Edits to a minibinder against an Mth938-like domain-containing protein

The target is an Mth938-like domain-containing protein from Hyphomicrobiales: MSHRGSLLCLPDGIWAWEITAAGMIDSASLARVAAQADRIDTLIIGTGGDVWIAPPSLRAGLREQKIVLDTMQTGPAIRTYNVMLGEGRRVAAALIAVP

The starting minibinder is: SKRVEELREALDKAVEKGKVSVKELEKIFEKFKDILPEDVKKFIKENLKKGNVRSAMIAFLEYLYWHLNQ

Modelled complex:
């Protein structure tokens, strides 16, 4: 289940996300993002407190769906998402909780 | 503060149900609006009236990040 507030912020709403650490992120865990790809230009992944580099295959797969991937720690991710959302950008976020 | 931790817990519970509803966020807002800065309170209230769950939720999260990571 949800691990203390990890979230997918998608065009249709805000969903619980089962991922608790950046190393667990894969295409399956981003399936809800892929399902709404036609409404998303940018996906921001907030990695919690971890340093994480998205696998090239994951980044390429998102690019094939016309989604630019940006990764950062969750605090900056929240701020960046809020700014882009306020600008009317087609942005989604996958945010790993920071305990 | 204890109230900020209680807000975090309330938001965590709203998320555990799968998809965050505007109705749950409205209940949380009414319970905790007294601890929110004026600009944050106004922003959340306006977005909840519009049914904009994303903007309201992210404003709550930004408030928490500021106050729990300090």
């Amino acid at each position: 289940m949800s691990h203390r507030g990890s979230l997918l912020c998608l065009p249709d709403g805000i969903w619980a996300w089962e991922i608790t650490a950046a190393g667990m992120i894969d295409s399956a865990s981003l399936a809800r993002v892929a399902a709404q790809a036609d409404r998303i230009d940018t996906l921001i992944i907030g990695t919690g407190g971890d340093v994480w580099i998205a696998p090239p295959s994951l980044r390429a797969g998102l690019r094939e769906q016309k989604i630019v991937l940006d990764t950062m720690q969750t605090g900056p991710a929240i701020r960046t998402y809020n700014v882009m959302l306020g600008e009317g950008r087609r942005v989604a976020a996958a945010l790993i909780a920071v305990p | 503060s204890k109230r900020v931790e209680e807000l975090r817990e309330a938001l965590d519970k709203a998320v555990e149900k799968g998809k965050v509803s505007v109705k749950e966020l409205e209940k949380i807002f009414e319970k905790f609006k007294d601890i929110l800065p004026e600009d944050v309170k106004k922003f959340i209230k306006e977005n909840l009236k519009k049914g904009n769950v994303r903007s309201a939720m992210i404003a709550f999260l930004e408030y928490l990040y500021w106050h729990l990571n300090q």

All structures and outcomes here come from a structure prediction model, and none has been tested experimentally.

The first step combines p.Glu16Gln and p.Trp66Glu, and predicted affinity increases. Binder position 16 is in the first helix and 66 in the fourth, and neither makes a steady target contact before or after, so the contacts do not explain the gain. Both edits are carried into what becomes the current lead.

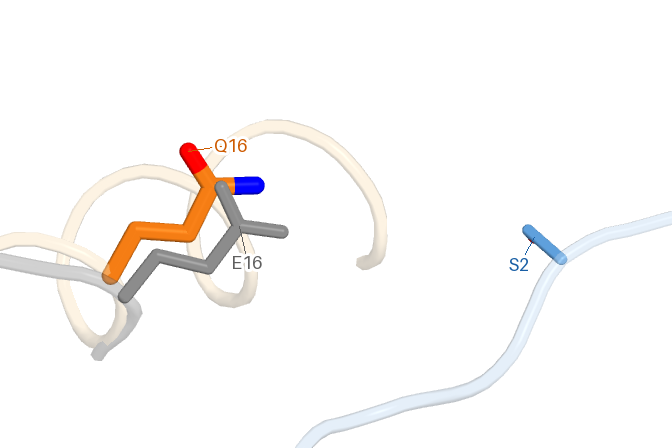
The p.Glu16Gln edit near target Ser2, with the old side chain gray, the new one orange and target residues blue. In every panel, a dashed line is a polar contact in that particular model; only those that persist from model to model count as bonds in the text.

With p.Val15Gln and p.Ser55Trp, the binder is predicted to bind much more weakly, and neither edit is kept. Binder Val15 rests on target Leu7 and Ala16, whereas glutamine lies against Gly5 and Leu7, bringing a polar amide to a greasy patch. In the fourth helix, tryptophan covers target Leu85 and Gly86, but binder Arg54 loses Leu85. Either the polarity or the bulk could be responsible.

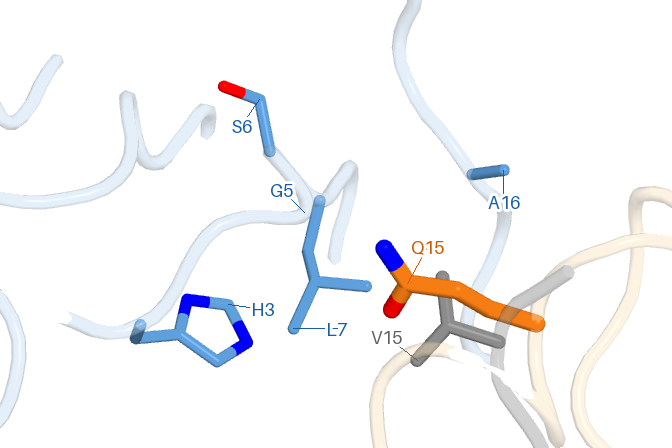
The p.Val15Gln edit with target His3, Gly5, Ser6, Leu7 and Ala16.

The pair p.Ile58Tyr and p.Leu61Val falls far behind the current lead in the prediction. Binder Ile58 fits against target Ile78, Tyr81 and Asn82, while Leu61, a turn along, touches target Leu7. The variant cannot be placed reliably, but enlarging one side chain and shortening the other plausibly spoils a close hydrophobic fit.

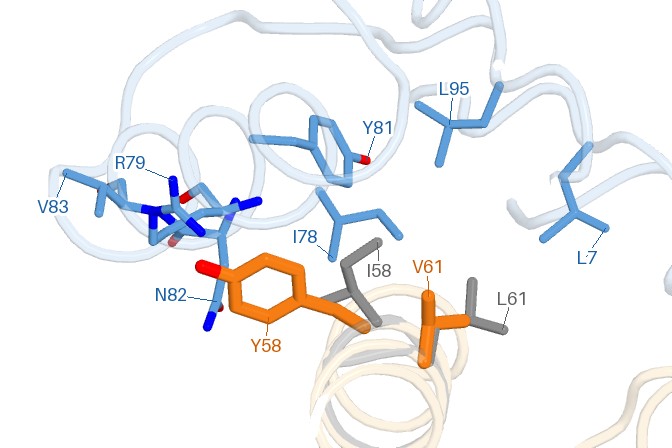
The p.Ile58Tyr and p.Leu61Val edits laid onto the earlier pose, with target Leu7, Ile78, Tyr81 and Asn82.

Next come p.Asp12Gln and p.Tyr65Leu, which the calculation strongly disfavors. Binder Asp12 lies against target Arg4, whereas glutamine only grazes Ser2. Leucine keeps the tyrosine's contact with target Gly75 and adds Ile78, but the pose as a whole shifts, so the extra contact need not mean a better fit.

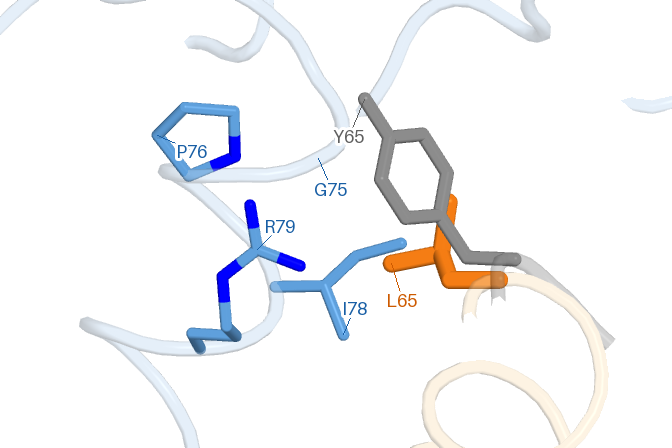
The p.Tyr65Leu edit with target Gly75, Pro76, Ile78 and Arg79.

Introducing p.Arg8Ile and p.Val53His sharply decreases predicted affinity. In the current lead, binder Arg8 hydrogen bonds to target Ser2 and leans on Arg4, and binder Val53 touches target Ile14. No dependable pose emerges for the variant. Isoleucine cannot make that hydrogen bond, and histidine may be too large or polar beside Ile14.

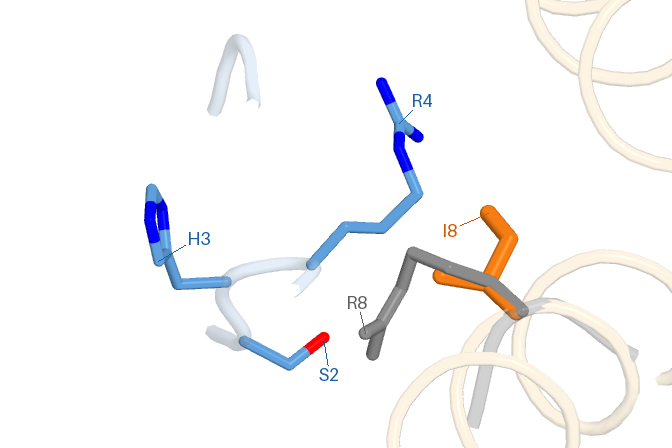
The p.Arg8Ile edit laid onto the earlier pose, with target Ser2, His3 and Arg4.

The design with p.Val53Ala and p.Tyr65Phe also comes out far behind in the prediction. Alanine no longer reaches target Ile14. Phenylalanine stays on target Gly75 and adds Val98, but lacks the tyrosine's hydroxyl. The cost could lie in the lost packing, the missing polar group or both.

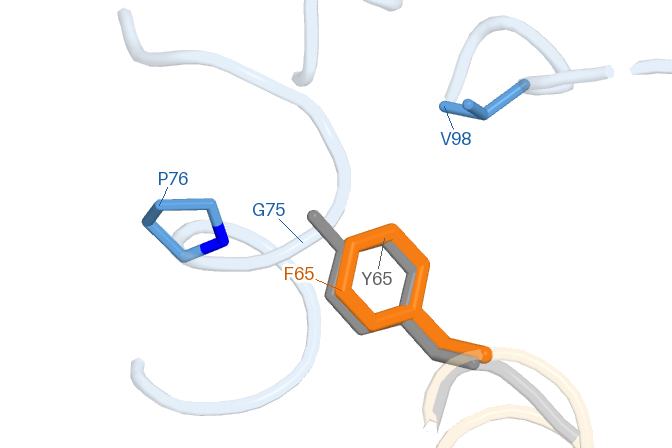
The p.Tyr65Phe edit with target Gly75, Pro76 and Val98.

With p.Ser55Gln and p.Leu64Ala, the binder is predicted to bind more tightly. Glutamine is long enough to lie against target Leu85, which serine only brushed, while alanine gives up a faint contact with target Arg4. Elsewhere, binder Glu5 gains a salt bridge to target Arg4, binder Arg8 a hydrogen bond to the target's Val98 backbone, and binder Glu62 packing against target Arg79, though binder Val53 leaves target Ile14. The benefit may come from this wider resettling, and both edits join the current lead.

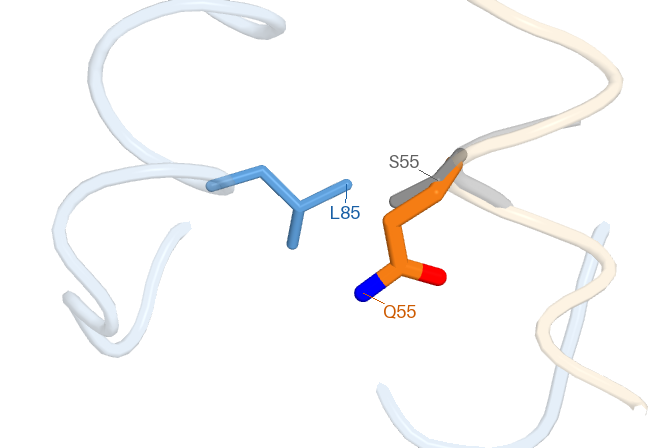
The p.Ser55Gln edit with target Leu85.

The following step, p.Val40Leu with p.Ala59Asn, is favored by the calculation. Binder position 40, in the third helix, has no steady target contact with either side chain. Asn59 forms a hydrogen bond to target Asn82 that alanine could not offer, and binder Val53 returns to target Ile14. The new bond is an attractive explanation, although Leu40 could help from within the binder. The current lead takes up both edits.

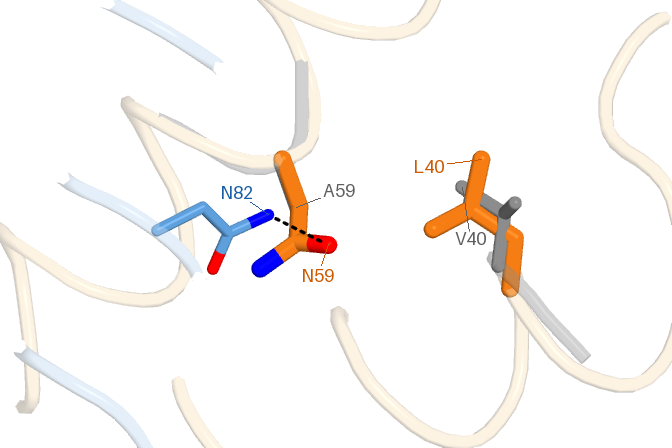
The p.Ala59Asn and p.Val40Leu edits, with target Asn82.

Predicted affinity drops steeply with p.Asn59Ile and p.Leu61Phe. Isoleucine has no polar group to offer target Asn82, and phenylalanine puts a rigid ring where binder Leu61 now meets target Ile78. The model finds no convincing pose, so crowding and the lost hydrogen bond are only suspects.

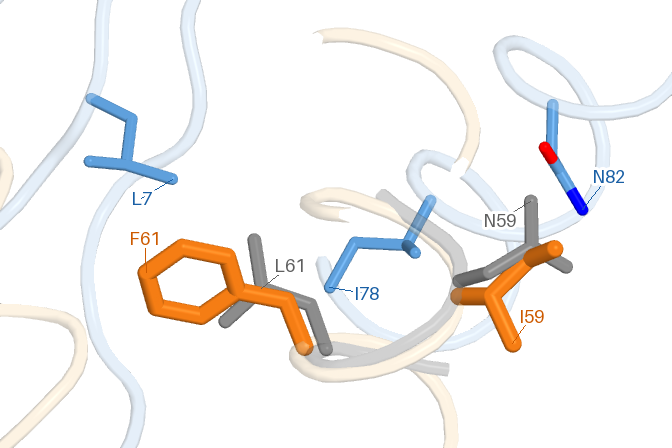
The p.Leu61Phe and p.Asn59Ile edits with target Leu7, Ile78 and Asn82.

Applying p.Gln16Glu and p.Glu66Trp reverses the first step, and the calculation strongly disfavors it. Binder position 16 still makes no steady contact. Where Glu66 only skimmed target Arg79, tryptophan spreads over target Thr74, Ile78, Ala97 and Val98, and binder Glu62 gains a salt bridge to Arg79. However, binder Arg8, Asp12 and Gly18 lose their hydrogen bonds to the target backbone at Val98, Gly5 and Ala16, respectively. The ring seems to win its packing at the expense of the fit elsewhere.

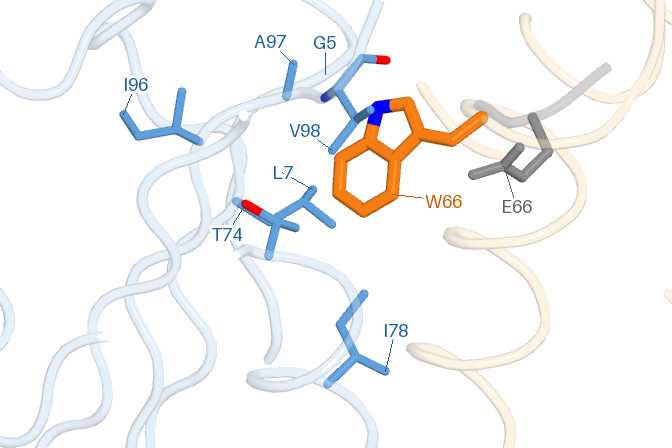
The p.Glu66Trp edit, with the old binder laid onto the new pose, near target Thr74, Ile78, Ala97 and Val98.

The combination of p.Asp12Glu and p.Tyr65Leu is predicted to bind far more weakly. In the current lead, binder Asp12 forms a salt bridge with target Arg4 and a hydrogen bond to the Gly5 backbone. Glutamate keeps the charge but only grazes the target's N-terminal residues, and binder Glu5 and Arg8 also let go of Arg4. Binder Tyr65 now covers target Thr74, Ile78 and Val98 and hydrogen bonds to the Val98 backbone, whereas leucine retains just Ile78. Leu65 has been part of two large losses, which casts suspicion on it without isolating it.

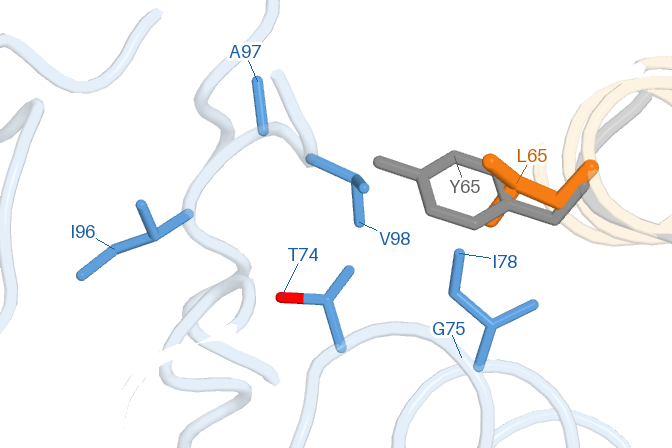
The p.Tyr65Leu edit with target Thr74, Ile78 and Val98.

With p.Gln55Met and p.Glu62Trp, predicted affinity is essentially unchanged, and the current lead stays. Methionine holds target Leu85 and adds Gly86. Tryptophan keeps the contact with target Arg79 but gives up Ile78 and the hydrogen bond to Asn82, while binder Asp12 loses its salt bridge to target Arg4. Either these positions are forgiving or gains and losses cancel.

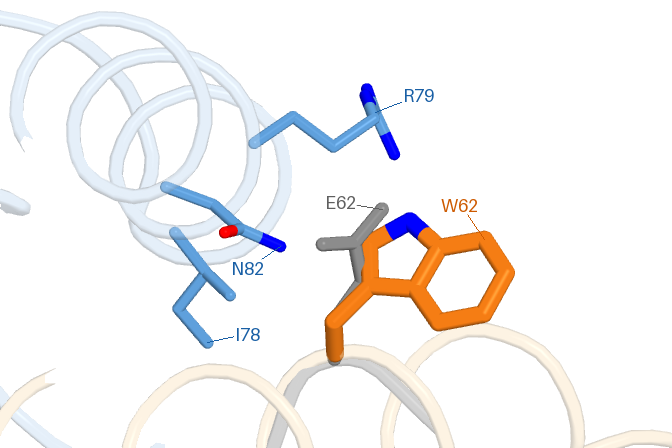
The p.Glu62Trp edit with target Ile78, Arg79 and Asn82.

The edits p.Lys19Met and p.Tyr65Ser put the design far behind in the prediction. Lys19, in the binder's loop, lies along target Trp15 and hydrogen bonds to the backbone of target Asp12. Methionine could mimic the packing but not that bond, and serine is probably too short to span the tyrosine's site. The variant's placement is too uncertain to say more.

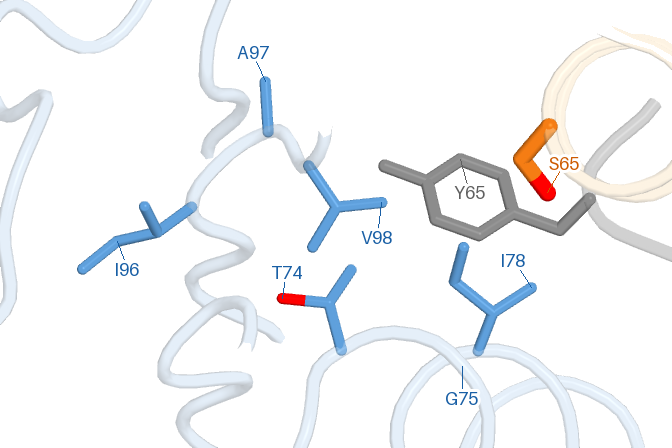
The p.Tyr65Ser edit with target Thr74, Ile78 and Val98.

The calculation heavily disfavors p.Asp12Leu with p.Val53Lys. Leucine cannot reproduce the aspartate's polar bonds to target Arg4 and Gly5, and lysine brings a charge to the position that rests on hydrophobic target Ile14. Again there is no trustworthy pose from which to assign the loss.

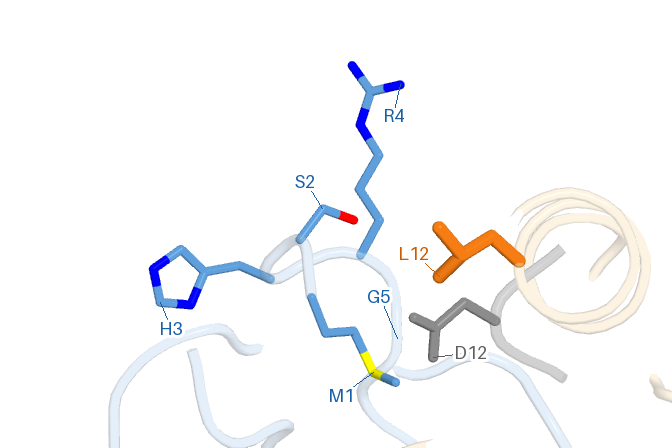
The p.Asp12Leu edit with the target's N-terminal stretch, including Arg4 and Gly5.

A step with p.Lys19Arg and p.Met57Asn greatly decreases predicted affinity. Arginine preserves the charge, yet holds neither target Trp15 nor the target's Asp12 backbone. Asparagine, shorter and more polar than methionine, loses target Ile14. Binder Glu5, Arg8 and Asp12 also lose contacts with target Arg4, suggesting that the disturbance spreads well beyond the edited sites.

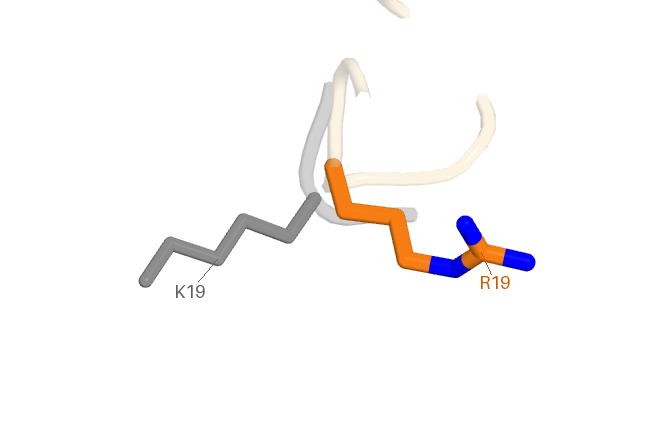
The p.Lys19Arg edit, with the old binder laid onto the new pose and no target residue near enough to draw.

Pairing p.Arg8Asn with p.Val20Ile gives a binder predicted to bind much more weakly. Binder Arg8 lies against target Arg4 despite their like charges and reaches the Val98 backbone, whereas asparagine merely brushes Arg4. Isoleucine still touches target Ile14 but loses the backbone-to-backbone hydrogen bond that binder Val20 makes with it. The salt bridge from binder Glu5 and the hydrogen bond from binder Tyr65 go too, so any relief of charge repulsion appears to be outweighed.

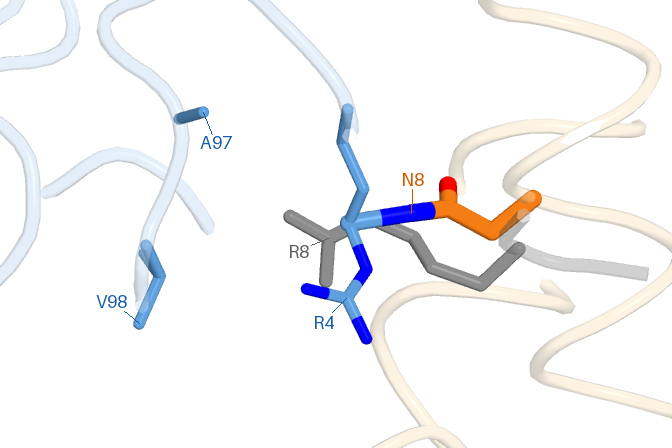
The p.Arg8Asn edit with target Arg4, Ala97 and Val98.

With p.Val20Leu and p.Leu61Ser, the design comes out far behind in the prediction. Leucine changes the shape of the binder loop where it meets target Ile14, and serine removes the hydrophobic bulk that faces target Ile78. Either could undermine the interface, but the variant has no reliable pose to inspect.

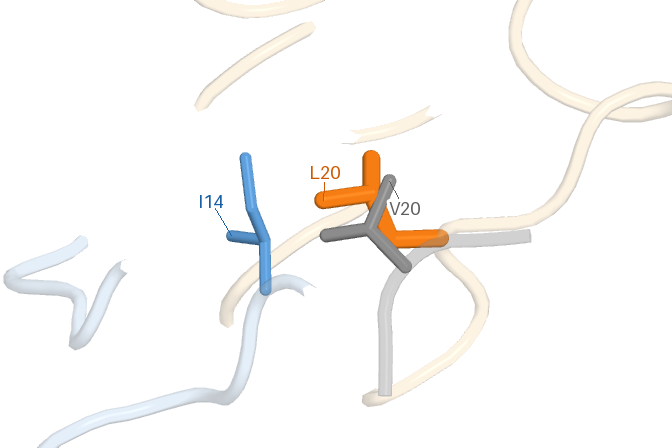
The p.Val20Leu edit laid onto the earlier pose, with target Ile14.

The pair p.Asp12Ala and p.Asn59Asp comes out about level with the current lead in the prediction and is not adopted. Aspartate at 59 preserves the hydrogen bond to target Asn82. Alanine only skims target Arg4 and Gly5, and binder Glu5 and Arg8 lose contacts with Arg4 too. Unless Asp59 compensates, the polar bonds of binder Asp12 are dispensable. The earlier losses involving this position may therefore reflect larger side chains or the accompanying edits.

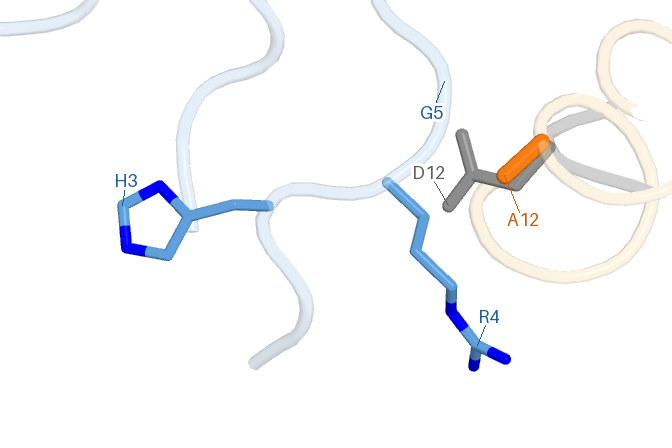
The p.Asp12Ala edit with target His3, Arg4 and Gly5.

For p.Arg8Val with p.Met57Val, predicted affinity decreases greatly. The valines still touch target Arg4 and Ile14, respectively, but Val8 cannot make the arginine's bond to the target's Val98 backbone. Both salt bridges to Arg4 disappear, as does the backbone bond from binder Gly18 to target Ala16. Short, branched side chains seem to keep local contact without holding the rest in register.

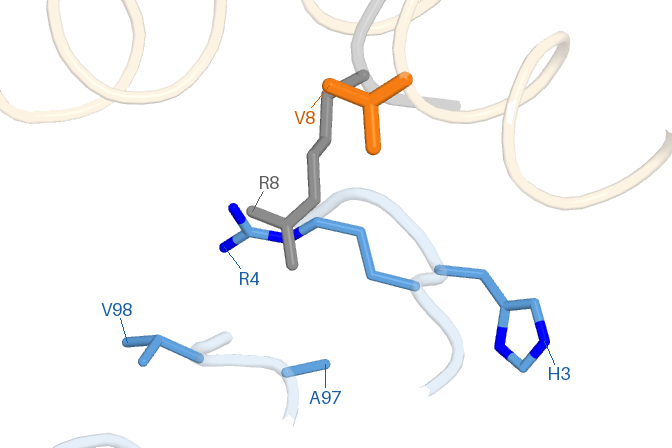
The p.Arg8Val edit with target His3, Arg4, Ala97 and Val98.

The best design overall is the current lead, carrying p.Glu16Gln, p.Val40Leu, p.Ser55Gln, p.Ala59Asn, p.Leu64Ala and p.Trp66Glu. It is predicted to bind far more tightly than the starting design, with a confidently modelled interface.

Its sequence is: SKRVEELREALDKAVQKGKVSVKELEKIFEKFKDILPEDLKKFIKENLKKGNVRQAMINFLEYAYEHLNQ

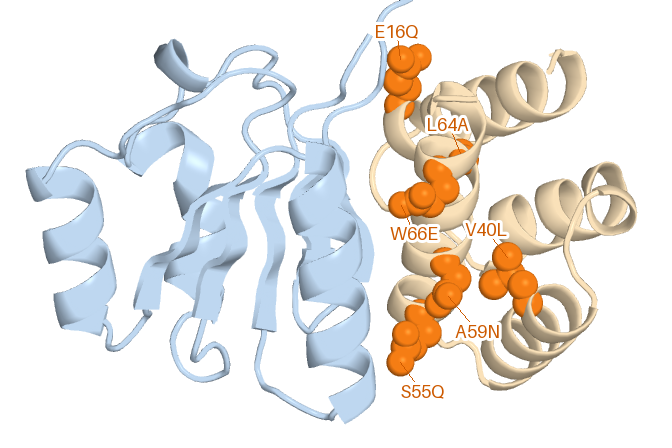
The final complex, with the target pale blue, the binder pale orange and side chains that differ from the start as orange spheres.

Edits always came in pairs, so preferences at single positions are inferences. The predictions favor a close hydrophobic fit, with binder Val15 on target Leu7 and Ala16, binder Val20, Val53 and Met57 around target Ile14, and binder Ile58 and Leu61 against target Ile78. They also favor keeping the loop in which binder Gly18 and Val20 pair with the target backbone and Lys19 lies on target Trp15, along with binder Arg54 against target Pro11, Gly13, Ile14 and Leu85.

Around this core, the calculation prefers the reach and hydrogen bonding of binder Arg8 and Tyr65 toward target Val98, a flexible glutamine or methionine at 55 for target Leu85, and asparagine or aspartate at 59 for target Asn82. Binder position 12 appears to accept a small side chain, charged or not, and 62 seems tolerant. The predictions argue against resizing the core side chains or making them polar, against shortening Arg8 or replacing Tyr65, and against tryptophan at 55 or 66, where added packing comes with lost contacts elsewhere.